Q: What surface does this minibinder cover on its target, the terminase large subunit from Enterobacterales?

The target is: MSRKSYLNVNAANQYARDVVRGKIEVGRYVREACQRHLDNLNQEKATSFKYRFDKDRAEQAAKFIQLLPHTKGEWAFKRMPITLEPWQLFIVCSVFGWVHKGSRLRIRYSASLSPFSLTMH

The starting binder is: PRVLTPEERERAQRNYEQSKAIYAQIKNSPAASDLIKKMFRVFIRALEIFLEGRPNEGYDFLVRQMPGDDD

A: It covers a largely hydrophobic patch of helices and flanking loops. The binder's second and third helices lie against target residues including Trp87 and Ile91, while its first makes polar contacts with the target's Glu85 and Gln88. All structures and outcomes here are computed predictions about the interface, not measurements.

Q: Each round builds on the best design so far, the template. What comes of alanine in place of Ser19 and valine in place of Asp69?

A: The pair is predicted to weaken binding greatly. Ser19, in the first helix, only grazes target Ile82 and Gln88, as Asp69 in the tail does target Ser117. The variant has no reliable pose, so contacts cannot explain the loss.

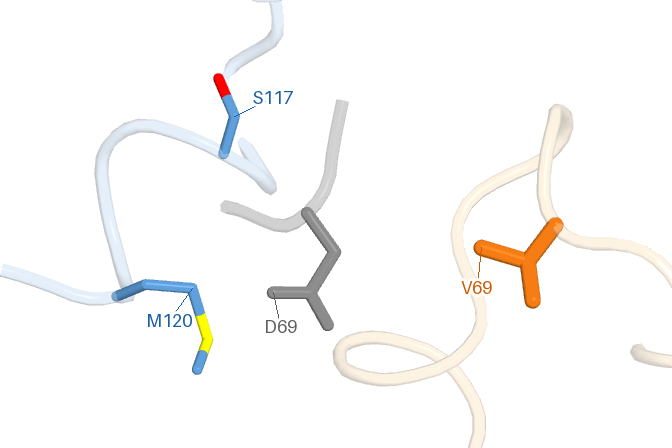
Valine (orange) in place of Asp69 (gray), overlaid on the template's pose, with target Ser117 and Met120 in blue. In every panel, a dashed line is a polar contact in that particular model; some don't hold up in repeat predictions, and the text doesn't count them.

Q: What about phenylalanine in place of Leu47, with leucine in place of Asp71?

A: Binding is predicted to weaken sharply. Leu47, in the second helix, rests on target Trp87, while Asp71 has no lasting partner. A ring might crowd that tryptophan, but the variant cannot be placed confidently, and neither substitution is isolated.

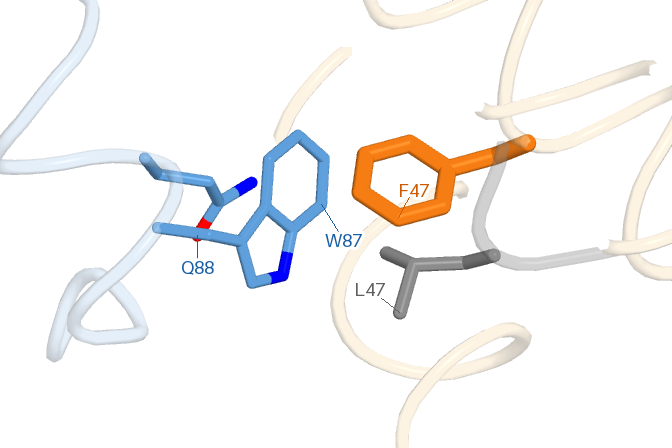
Phenylalanine in place of Leu47, beside target Trp87 and Gln88.

Q: And methionine in place of Asn15, plus tryptophan in place of Phe43?

A: These are predicted to weaken binding greatly, leaving no dependable pose. Asn15 hydrogen-bonds to target Gln88 and the Thr83 backbone, and Phe43 nestles against target Trp87, Gln88 and Ile91. Losing the amide, enlarging the ring, or both could be responsible.

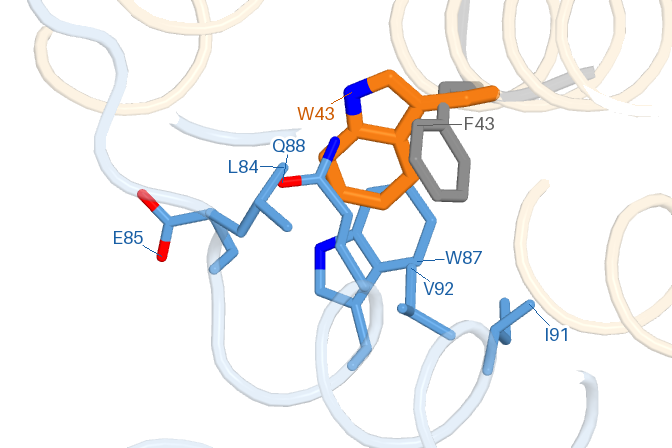
Tryptophan in place of Phe43, overlaid on the template's pose near target Trp87, Gln88 and Ile91.

Q: How do tyrosine in place of Gln25 and phenylalanine in place of Ala31 fare?

A: They are predicted to weaken binding severely. Gln25, in the first helix, leans on target Pro69, and loop residue Ala31 just brushes target Phe64. Both substitutions add bulk, but without a trustworthy pose the cause stays open.

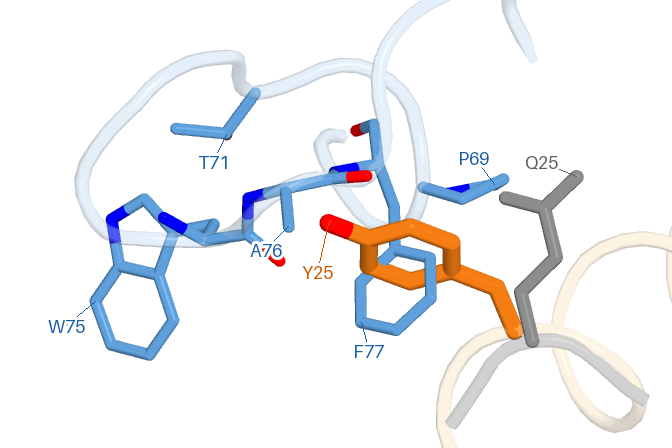
Tyrosine in place of Gln25, overlaid on the template's pose near target Pro69 and Trp75.

Q: What does leucine in place of Pro67 do?

A: It is predicted to strengthen binding greatly, and this variant becomes the template. The proline, in the third helix, has no stable contact, whereas leucine reaches target Phe90, Ile91, Ser94 and Tyr109. It probably fills a mostly hydrophobic hollow, and its backbone also suits a helix better. Elsewhere, binder Asn56 gains contacts with target Val26 and Gly27, including a hydrogen bond, while binder Gln25 leaves target Pro69.

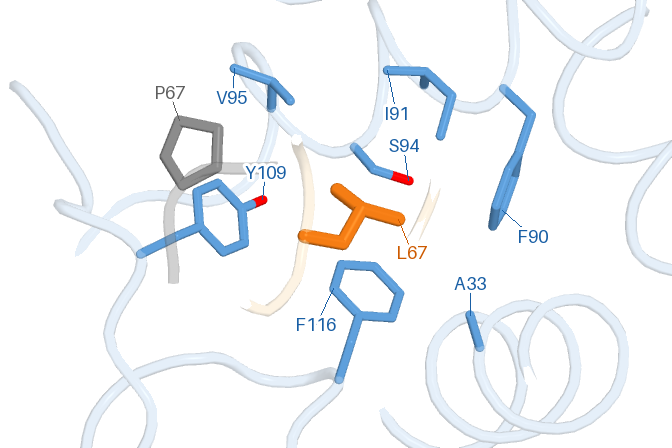
Leucine in place of Pro67, with the old binder overlaid on the new pose, near target Phe90, Ile91 and Tyr109.

Q: What happens with histidine in place of Phe43?

A: This substitution alone is predicted to weaken binding greatly. No convincing pose remains once phenylalanine's packing on target Trp87, Gln88 and Ile91 is gone. Histidine is smaller and more polar, and probably suits that greasy site poorly.

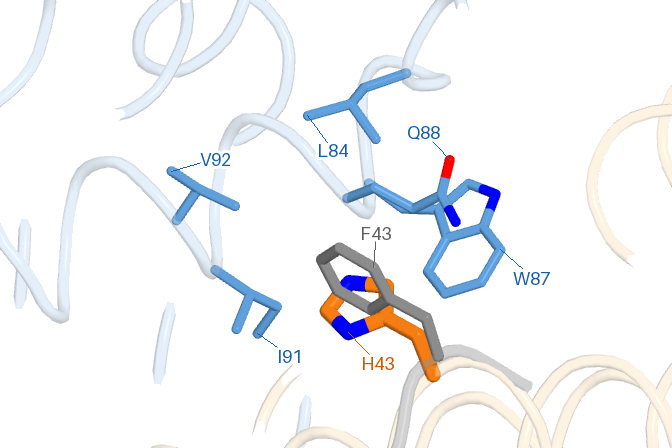
Histidine in place of Phe43, among target Trp87, Gln88 and Ile91.

Q: And a round with serine in place of Ala31 and tyrosine in place of Leu47?

A: That combination is predicted to weaken binding. Serine gives up a faint contact with target Phe64. Tyrosine stays on target Trp87 and hydrogen-bonds to target Gln88, but binder Asn15 switches its bond from Gln88 to target Glu85. Binder Phe43 also loses target Ile91, and binder Asn56 its bond to target Gly27. The new hydrogen bond may come at the expense of existing contacts.

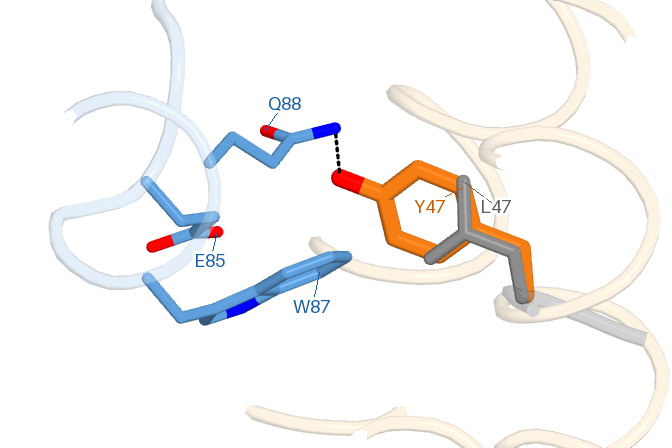
Tyrosine in place of Leu47, with target Glu85, Trp87 and Gln88.

Q: What of glycine in place of Pro6, with phenylalanine in place of Met66?

A: Binding is predicted to weaken. Position 6 stays clear of the target, and phenylalanine meets the same target residues as methionine, Ile91 and Val95. The backbone of binder Leu67 even gains a hydrogen bond to target Arg36, so the contacts don't account for the decline. A rigid ring may fit less well, or glycine may loosen the first helix.

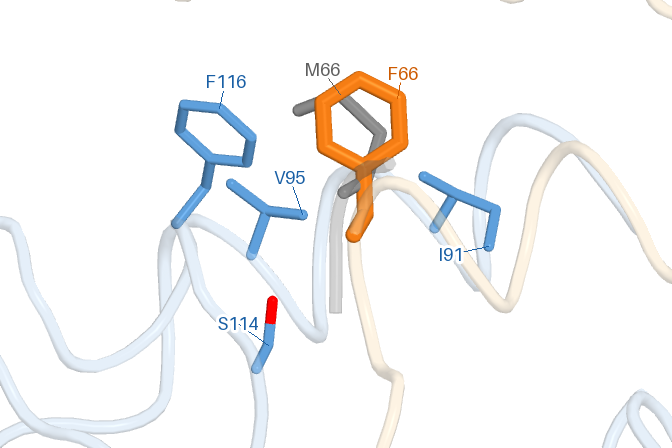
Phenylalanine in place of Met66, near target Ile91 and Val95.

Q: How does tryptophan in place of Leu35 turn out?

A: It is predicted to weaken binding markedly. Either side chain lies on target Val95 and Phe96, but with tryptophan the binder shifts. Its Met39 loses target Val92 and Val95, and its Asn56 loses the bond to target Gly27. The large ring seems to push the second helix out of position.

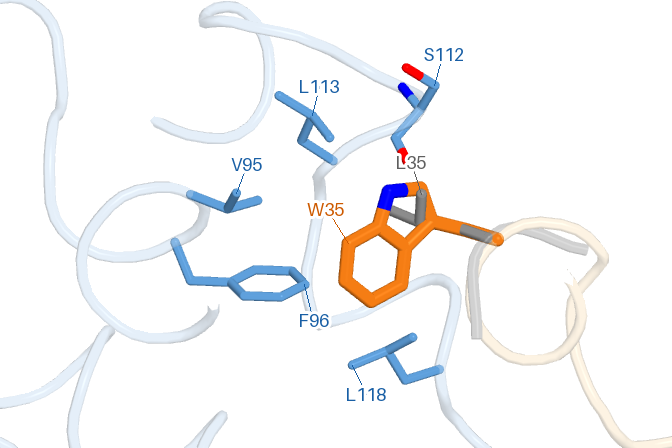
Tryptophan in place of Leu35, with the old binder overlaid on the new pose, near target Val95 and Phe96.

Q: What about tyrosine in place of Phe43?

A: Tyrosine is predicted to weaken binding greatly, and no credible pose emerges. It adds only a hydroxyl to the ring that meets target Trp87, Gln88 and Ile91. Taken with histidine, this suggests that the site tolerates polar groups poorly.

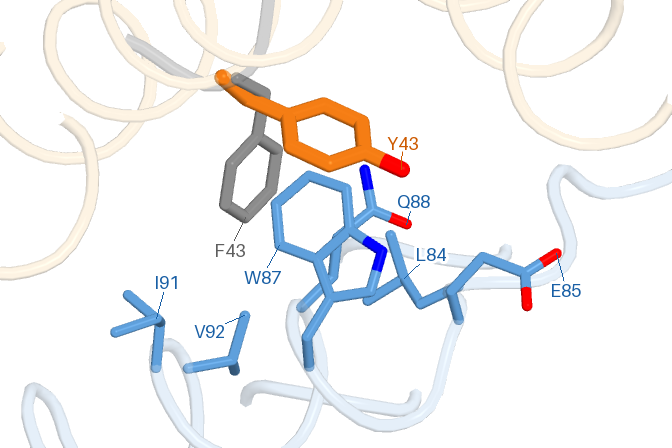
Tyrosine in place of Phe43, overlaid on the template's pose near target Trp87, Gln88 and Ile91.

Q: And leucine in place of Arg2, together with valine in place of Asp69?

A: The two are predicted to strengthen binding, and both join Leu67 in the template. Position 2 lets go of target Glu25, while position 69 trades a glancing contact with target Tyr109 for packing on target Leu113. That hydrophobic contact is a plausible cause, though neither substitution is tested alone. Valine also appears in the unfavorable first round, but with a different partner and without Leu67.

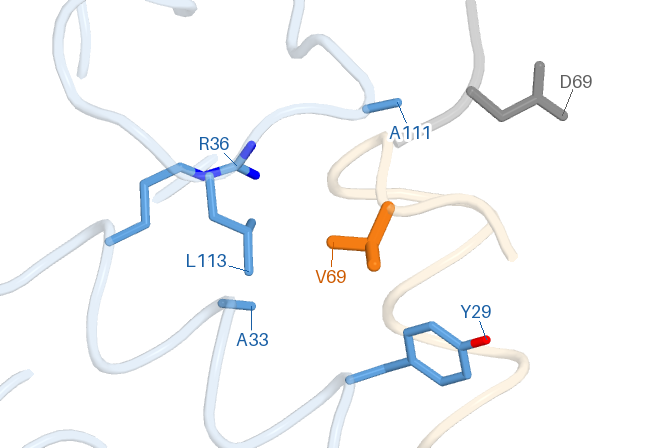
Valine in place of Asp69, with the old binder overlaid on the new pose, near target Ala111 and Leu113.

Q: What follows from isoleucine in place of Ala32?

A: Predicted binding is about the same, so the template stays. Isoleucine reaches target Phe64, which alanine does not, but a contact from this loop apparently adds little.

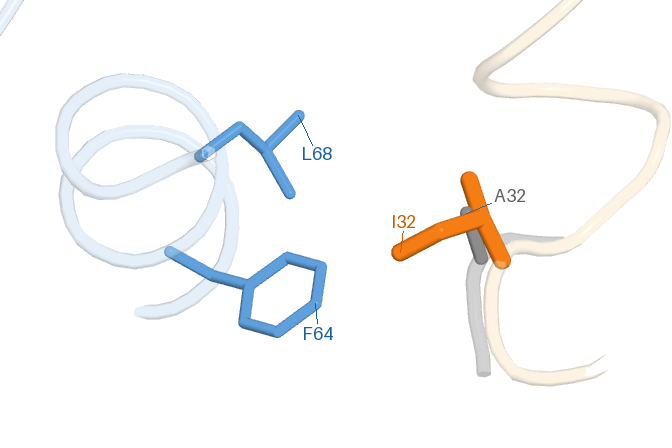
Isoleucine in place of Ala32, beside target Phe64 and Leu68.

Q: How about isoleucine in place of Gln18 and proline in place of Gly68?

A: Together they are predicted to weaken binding greatly. Position 18 moves from target Ile82 to Trp75, the pose changes, and binder Leu67 loses target Tyr109. Gly68's backbone hydrogen bond with target Ala111 also disappears. Proline's rigidity and missing amide hydrogen could explain that, although isoleucine may contribute to the loss.

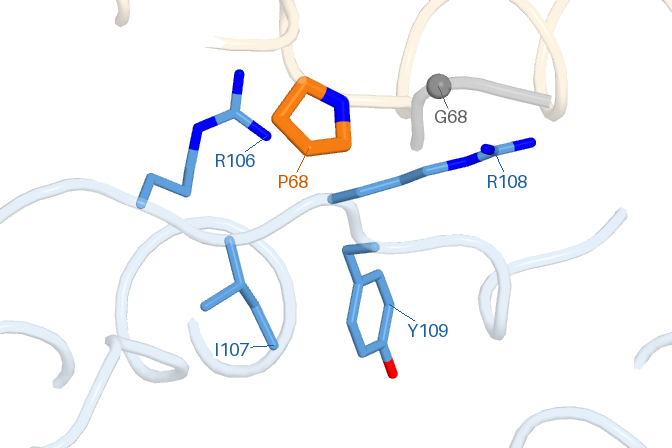
Proline in place of Gly68, with the old binder overlaid on the new pose, near target Arg106 and Tyr109.

Q: What do asparagine in place of Asp60 and lysine in place of Val63 bring?

A: Binding is predicted to weaken steeply, with no settled pose. Both original residues sit in the third helix against target Tyr29, and Val63 also meets target Val30. Burying lysine's charge there is a likely cost, but the pairing prevents a firm assignment.

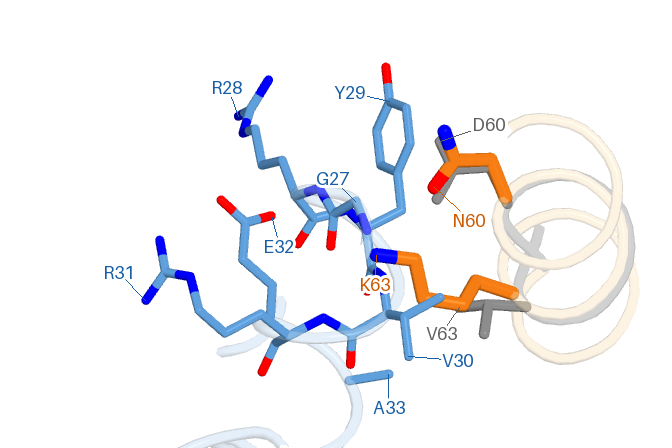
Lysine in place of Val63 and asparagine in place of Asp60, overlaid on the template's pose near target Tyr29 and Val30.

Q: And proline in place of Leu67?

A: This reversal is predicted to weaken binding greatly. Without leucine against target Phe90, Ile91 and Tyr109, the binder has no reliable placement. Leu2 and Val69 apparently cannot compensate.

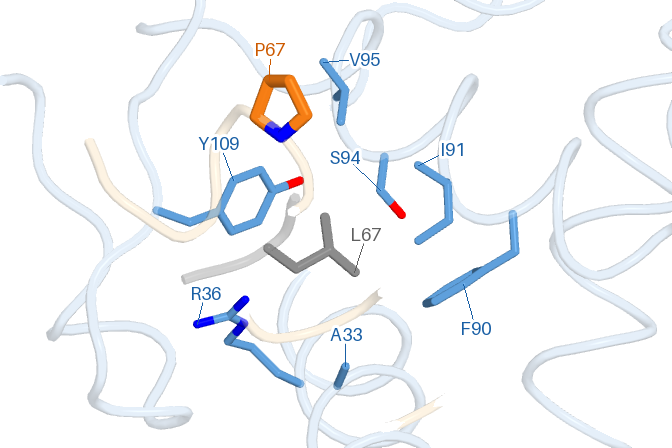
Proline in place of Leu67, overlaid on the template's pose near target Phe90, Ile91 and Tyr109.

Q: What does alanine in place of Ile22 do?

A: It is predicted to leave binding essentially unchanged and is not kept. Isoleucine contacts target Leu68, His70 and Ile82, whereas alanine only skims target Pro69 and Ile82. New packing by binder Phe40 on target Ile82, and binder Arg11 on target Glu85, may offset the loss.

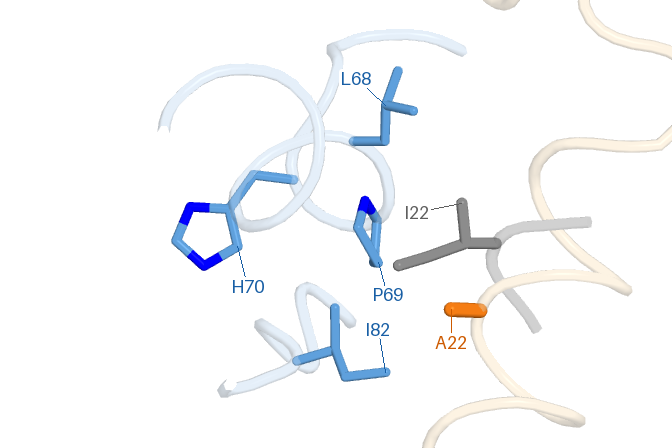
Alanine in place of Ile22, with target Leu68, Pro69, His70 and Ile82.

Q: And glutamate in place of Asp60?

A: Predicted binding holds roughly level, and the template is unchanged. Both acidic side chains rest on target Tyr29, so the extra length seems unimportant.

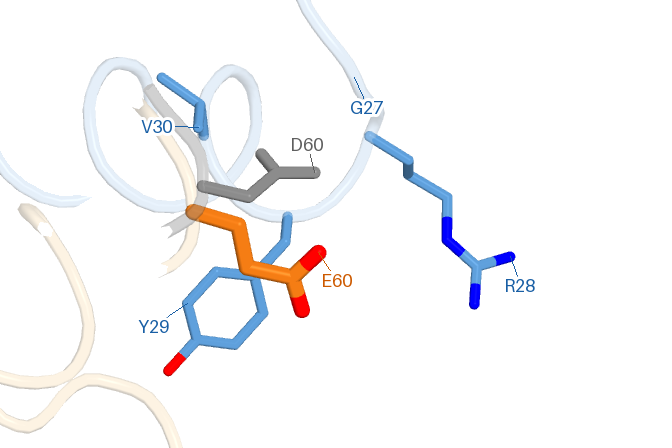
Glutamate in place of Asp60, beside target Tyr29.

Q: Which design ranks highest overall?

A: The one with leucine in place of Arg2, leucine in place of Pro67 and valine in place of Asp69. It is predicted to bind far more strongly than the start, with a confidently modelled interface.

Its sequence is: PLVLTPEERERAQRNYEQSKAIYAQIKNSPAASDLIKKMFRVFIRALEIFLEGRPNEGYDFLVRQMLGVDD

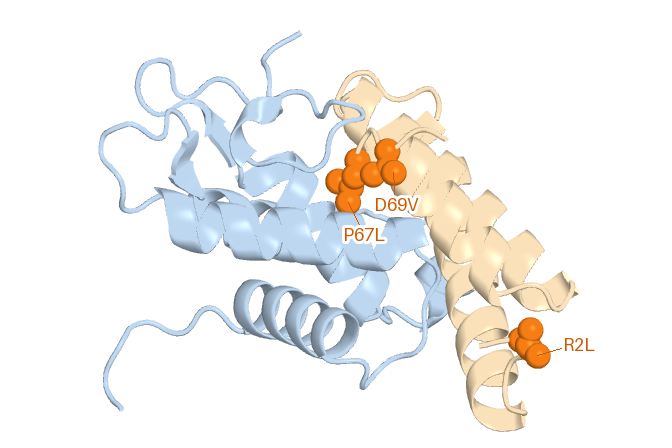
The whole final complex, with the target pale blue, the binder pale orange and the substituted side chains as orange spheres.

Q: What does this target want from a binder?

A: The predictions favor a closely fitted hydrophobic face. The clearest preferences are leucine at binder position 67, against target Phe90, Ile91 and Tyr109, and phenylalanine at 43, against target Trp87, Gln88 and Ile91. Leucine suits position 35 much better than tryptophan. Paired substitutions give more tentative support to the binder's nonpolar Leu47, Val63, Met66 and Val69, and to its hydrogen-bonding Asn15 and Gly68. Binder positions 22, 32 and 60 tolerate the changes tried.

On the binder, the predictions argue against polar rings at 43, excess bulk at 35 and proline at 67 and, less certainly, against proline at 68 or a charge at 63.